# An antibody Fv against a Lactobacillaceae acetyl-CoA carboxylase

An arginine stands out on a loop of the target, an acetyl-CoA carboxylase from Lactobacillaceae. In the starting complex, acidic side chains from both antibody chains converge on it, while nearby phenylalanines and a leucine offer a hydrophobic patch.

Target sequence: MNNDLKLILTRLQQHFQPRRNTRYWVQIVLDPYDHAFNFFFNQQKRQQRLKSIPLHTITGIDLAALEKIVVALQARFQFTIDYVGFTGLRWPQAQTLIQRKKFWEE

Starting Fv: VH: QVKLVQSGAEVKKPGASVKVSCKASGYSIFFAGIAWVRQAPGQGLEWIGEIYPINGKINYAQKFQGRATMTADTSTSTVYMELSSLRSEDTAVYYCARDRNSYGGMDVWGQGTTVTVSS VL: DIQMTQSPSSLSASVGDRVTITCQASQDIDDYLNWYQQKPGKAPKLLIYYASELLSGVPSRFSGSGSGTDYTFTISSLQPEDIATYYCQQADSDPLTFGGGTKVEIK

Co-folded model of the target and the binder:
Amino acid sequence: MNNDLKLILTRLQQHFQPRRNTRYWVQIVLDPYDHAFNFFFNQQKRQQRLKSIPLHTITGIDLAALEKIVVALQARFQFTIDYVGFTGLRWPQAQTLIQRKKFWEE
Amino acid sequence: QVKLVQSGAEVKKPGASVKVSCKASGYSIFFAGIAWVRQAPGQGLEWIGEIYPINGKINYAQKFQGRATMTADTSTSTVYMELSSLRSEDTAVYYCARDRNSYGGMDVWGQGTTVTVSS
Amino acid sequence: DIQMTQSPSSLSASVGDRVTITCQASQDIDDYLNWYQQKPGKAPKLLIYYASELLSGVPSRFSGSGSGTDYTFTISSLQPEDIATYYCQQADSDPLTFGGGTKVEIK
């Protein structure tokens, strides 16, 4: 198993404490200055402040490598993934826009 | 397609135990909750409890605490509910269902398992 | 435990009629209220969650409303395939509890 993937899944498991009526999702933020992909685990109950927990930061990879990690993550969980800083970018293998994909409401 | 398939009907005597299986396909059960709900003949729905396989968290309704045992095997995508010390009033259809956790609702249900407890 | 009082226990109506079912919780449940349809011999089917949100693929003739302790489920124009028992269910706190059900029949 990829080391970055393992760290993300381990930290997800540590922080996912299922609570009623709470939305959970993963957010990936592209930092163009540090060439980094920041992964967050977000949770929000209605009318309450967003709680955001950093999962992992990956440096030194391109979109093709990120695509493989995201596909592997989606095989392991059904959390929605939001993308910040990816406007107009496409997945190299899939040739689709990098954008939010819902699981829990489909 | 997301699907929950349950084990077949059971006939038991008072004092015995029953173990019902619920196999999921089309999604990973590791990060999802599975609830168990029963329905006695001609009666309404009764929540037994639920299990979250990721951390082994189980919430039982107090009525079933001590008699119900829920387990999960993520390698086979299967959850189990065992009910011990059966009585005639435990005669019911037992359903498993995926609990959406956020904003609620049990959106996918198994077909049900009829458990009959009779002398 | 939160008790859910559902009314009526049964009703008969004609095709095309507006059908209304009510559900009252013993305490405020903050709109964490679901509606299920159950046809004879079948598992329940989720129609509405969070009091008023229609699940994808559910016909628009079904709707939900209400707040606090008082919730309403409506079928705007009853169809033959809507013969079923309908249940409300609170999702605010454990144990999750259901209303007693409303049997809907065609005259």

All structures and binding effects here come from computation rather than experiment. Binder residues are marked HC (heavy chain) or LC (light chain), and unmarked residues belong to the target. Numbering is sequential along each chain.

## 1. HC I54Q

HC I54Q ranks far worse than the starting design. The CDR-H2 isoleucine rests against Q13 and F16, whereas the glutamine variant cannot be placed reliably. A polar amide is probably a poor partner for the F16 ring.

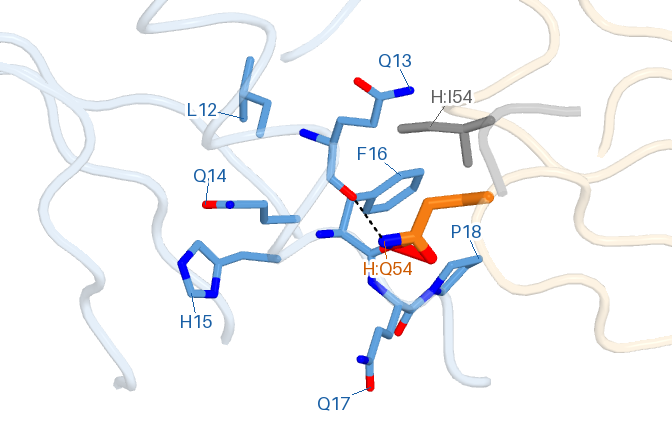
HC I54Q near Q13 and F16, with the old side chain gray, the new one orange and target residues blue. In every panel, a dashed line is a polar contact in that particular model; the discussion ignores those that don't recur across predictions.

## 2. HC F31W/LC Y50K

HC F31W/LC Y50K leaves the ranking about level and is not kept. In CDR-H1, tryptophan retains phenylalanine's contacts with L12, F16, F77 and F79 and hydrogen-bonds to the R76 backbone. In CDR-L2, lysine loses tyrosine's hold on R46, and the pose shifts. Gains and losses may cancel, but neither mutation is tested alone.

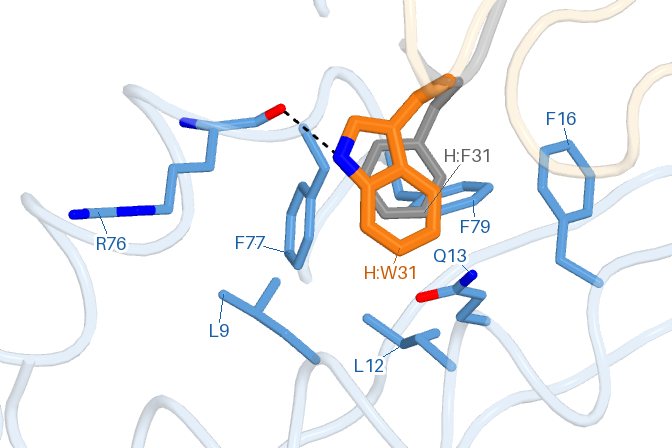
HC F31W among L12, F16, R76, F77 and F79.

## 3. HC Y27Q

With HC Y27Q the modelled interface improves, and this becomes the working design. The CDR-H1 tyrosine leans only on Q78. Glutamine lies against A75, F77 and Q78 and hydrogen-bonds to the backbone of Q74 and F77. Its flexible amide seems suited to main-chain groups left exposed where a target helix ends.

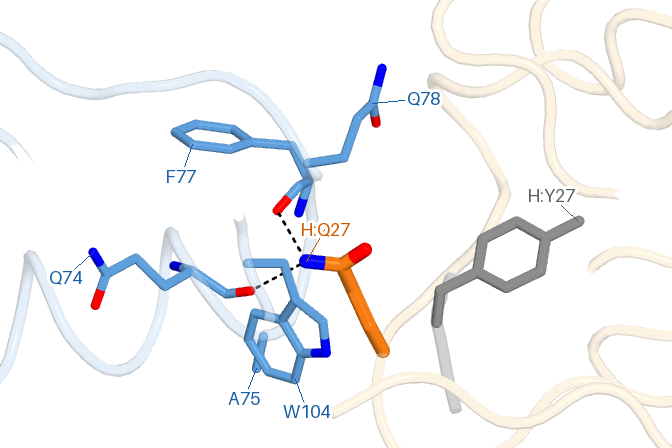
HC Y27Q beside Q74, A75, F77 and Q78.

## 4. HC Q27Y/Y103R

HC Q27Y/Y103R is expected to hurt badly and is discarded. In a shifted pose, the restored tyrosine meets W104 and forfeits glutamine's backbone bonds. In CDR-H3, a tyrosine touching R23 becomes an arginine close to R46. Lost bonds and charge repulsion could both contribute.

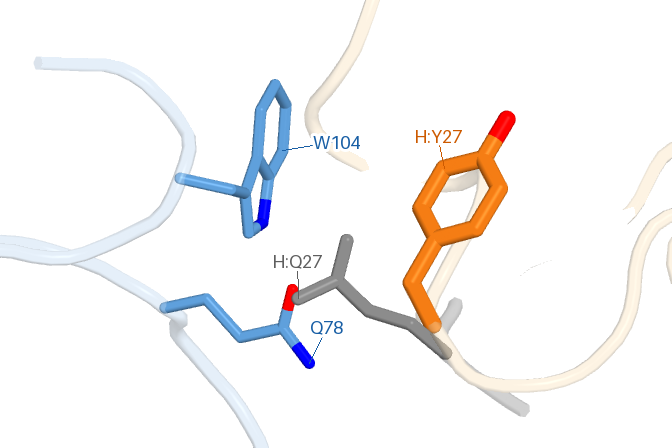
HC Q27Y near Q78 and W104, with the old binder laid onto the new pose.

## 5. LC D30W

LC D30W makes little predicted difference, so aspartate stays. Tryptophan extends this CDR-L1 contact from R46 to Q47, while the R46 salt bridge passes from LC D31 to LC D92. The extra bulk appears to rearrange contacts for no net gain.

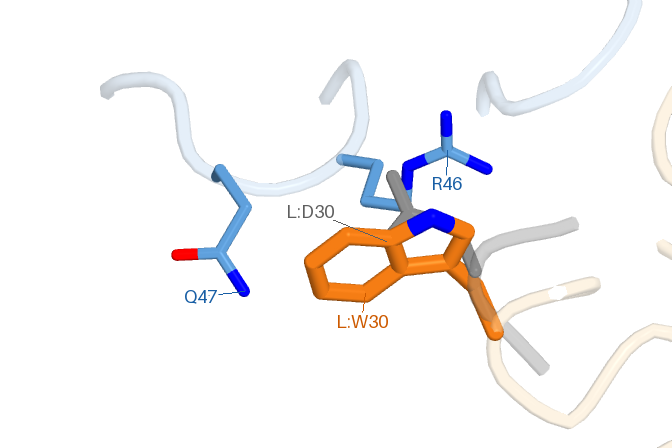
LC D30W next to R46 and Q47.

## 6. HC Y52S

The modelled interface deteriorates sharply with HC Y52S, which is dropped. The CDR-H2 tyrosine sits against P18, and with serine no dependable pose emerges. Aromatic rings stack well on proline, and serine is presumably too small to substitute.

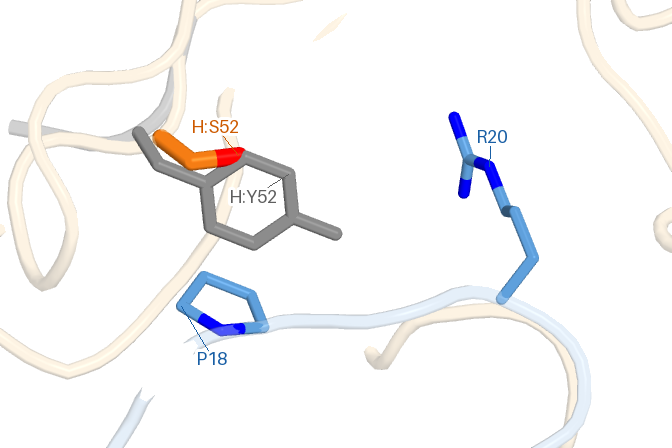
HC Y52S near P18 and R20, with the variant laid onto the earlier pose.

## 7. HC S102T

HC S102T ranks far worse, and serine is retained. This CDR-H3 serine nestles against R20 and N21, bonding to the N21 backbone. Threonine only grazes N21 through R23, and neighbouring HC N101 loses its bonds to R19 and R20. The added methyl may keep the loop from seating closely.

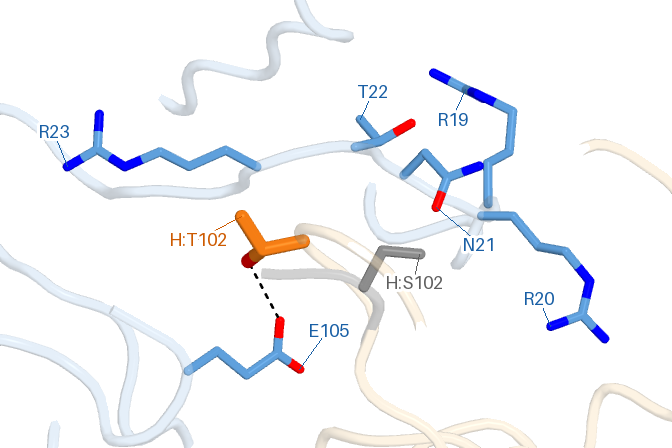
HC S102T alongside target residues R19 through R23.

## 8. HC N55R/R100N

HC N55R/R100N is expected to help, and both mutations enter the working design. In CDR-H2, an asparagine that hardly reaches P18 becomes an arginine bonding to the backbone of Q13, Q14 and F16. Guanidinium is a natural partner for carbonyls at a helix's C-terminal end.

In CDR-H3, asparagine largely gives up arginine's contacts with Q78 and F103. The pose shifts, and HC N101 trades its bonds to R19 and R20 for backbone pairing with Y24. Either mutation, or both, could supply the gain.

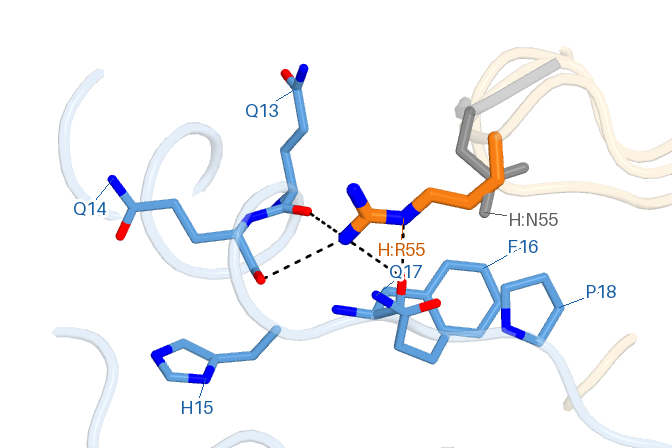
HC N55R beside Q13, Q14, F16 and Q17.

## 9. HC A32S

HC A32S ranks level with the working design and is left out. The CDR-H1 alanine just brushes Q78, while serine hydrogen-bonds to it. That bond may only repay the cost of taking the hydroxyl out of water.

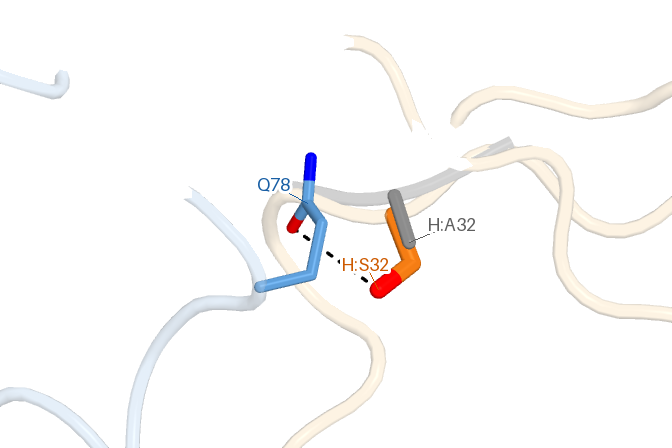
HC A32S next to Q78.

## 10. LC L96M

The modelled interface holds steady with LC L96M, so leucine remains. Both side chains lie against R20, suggesting that either supplies enough nonpolar surface at this CDR-L3 position.

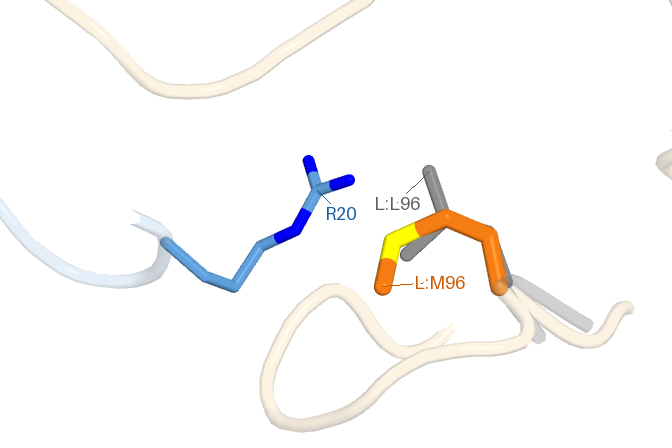
LC L96M beside R20.

## 11. HC F31I

HC F31I is expected to hurt severely and is rejected. Phenylalanine contacts L12, Q13, F16, F77 and F79, but the isoleucine variant yields no trustworthy placement. Hydrophobicity alone seems insufficient, perhaps because a shorter, branched side chain cannot span the patch.

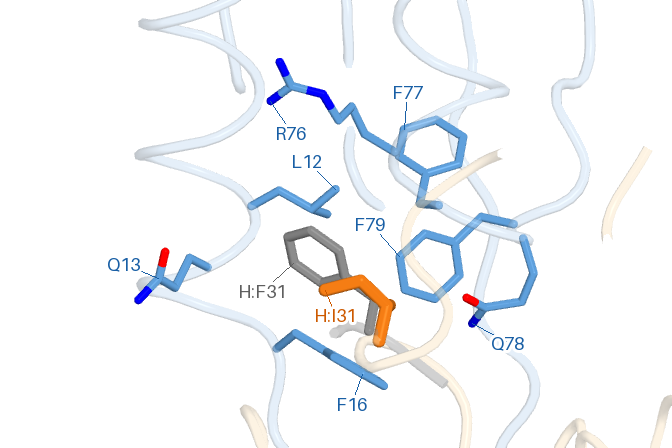
HC F31I among L12, F16, F77 and F79, with the variant laid onto the earlier pose.

## 12. LC Y32W

LC Y32W ranks better and joins the working design. The CDR-L1 tyrosine engages only N21, including a bond to its backbone. Tryptophan gives up that bond but spreads across N21, T22, R23 and W104. The broader ring plausibly outweighs this loss and some lost heavy-chain contacts.

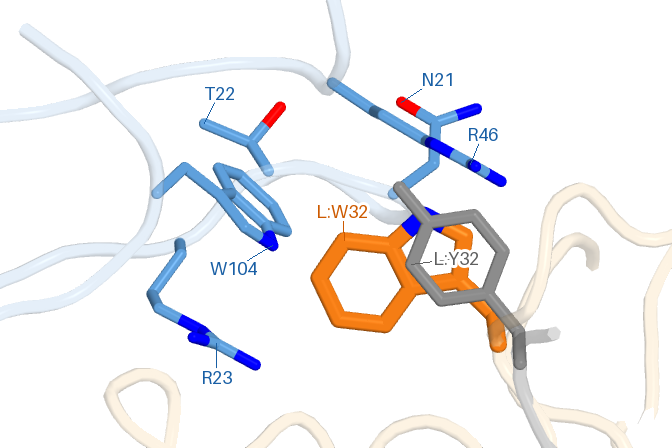
LC Y32W with N21, T22, R23 and W104.

## 13. HC Y103T

HC Y103T is predicted to be roughly neutral and is not adopted. By now this CDR-H3 tyrosine merely skims R23 and T80, and threonine makes no lasting contact. There is apparently little here to lose.

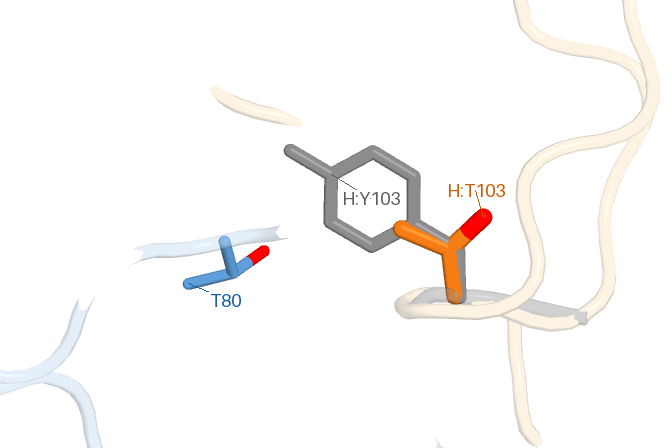
HC Y103T near T80.

## 14. HC F31A

With HC F31A the modelled interface deteriorates greatly, so phenylalanine stays. Its ring reaches L9, L12, Q13, F77 and F79, whereas alanine keeps only F77. HC Q27 also loses its bonds to Q74 and F77, suggesting that a large ring here helps position the rest of CDR-H1.

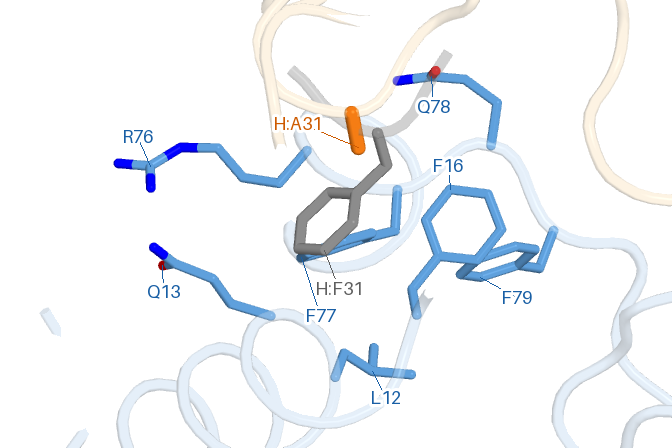
HC F31A among L12, Q13, F77 and F79.

## 15. LC D94E

LC D94E ranks about the same and is not carried forward. Both acids touch R20 from CDR-L3 and form a salt bridge with it, so the pairing appears to tolerate the extra length.

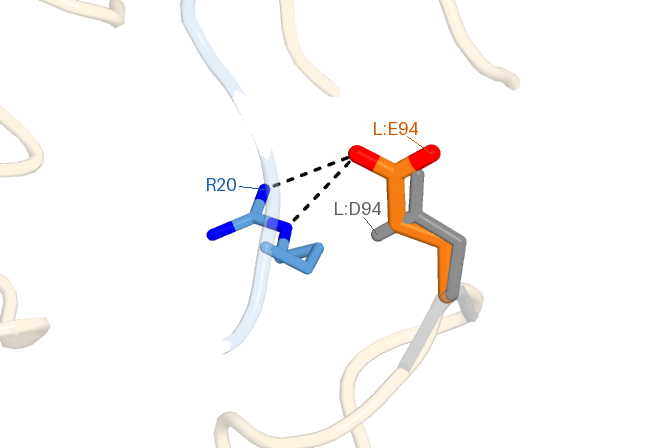
LC D94E beside R20.

## The final design and what the target wants

The best design is variant 12, carrying HC Y27Q/N55R/R100N and LC Y32W. It ranks far better than the start, and its interface is predicted with confidence.

Final Fv: VH: QVKLVQSGAEVKKPGASVKVSCKASGQSIFFAGIAWVRQAPGQGLEWIGEIYPIRGKINYAQKFQGRATMTADTSTSTVYMELSSLRSEDTAVYYCARDNNSYGGMDVWGQGTTVTVSS VL: DIQMTQSPSSLSASVGDRVTITCQASQDIDDWLNWYQQKPGKAPKLLIYYASELLSGVPSRFSGSGSGTDYTFTISSLQPEDIATYYCQQADSDPLTFGGGTKVEIK

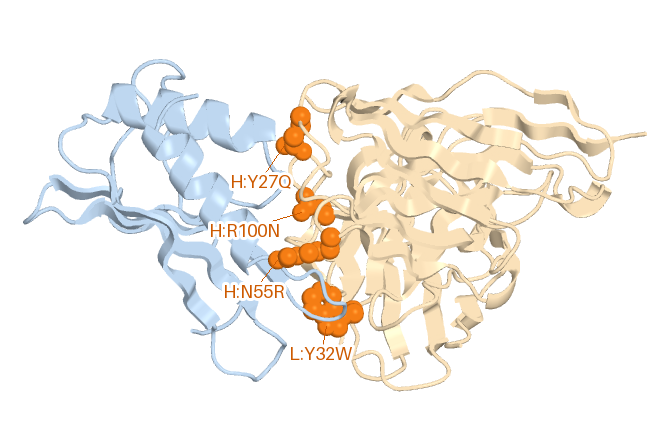
The final complex, with the target pale blue, the binder pale orange and side chains that differ from the start as orange spheres.

The predictions favor a large aromatic at HC 31 for the patch around L12, F77 and F79. Phenylalanine serves, and tryptophan appears tolerated in a paired change. Beside it they favor a ring at HC 52 against P18 and a nonpolar side chain at HC 54 against F16.

Around this core, they favor long polar side chains that reach the backbone at the target's helix ends: glutamine at HC 27 and arginine at HC 55, the latter tested only with HC N100. Tryptophan suits the broad surface facing LC 32. R20 stays paired with HC E50, HC D99 and LC D94, although no variant tests removing those charges.

The changes to avoid, by these predictions, are shrinking HC 31 or HC 52, making HC 54 polar and branching the serine at HC 102. Positive charge at HC 103, near R46, may also be unfavorable.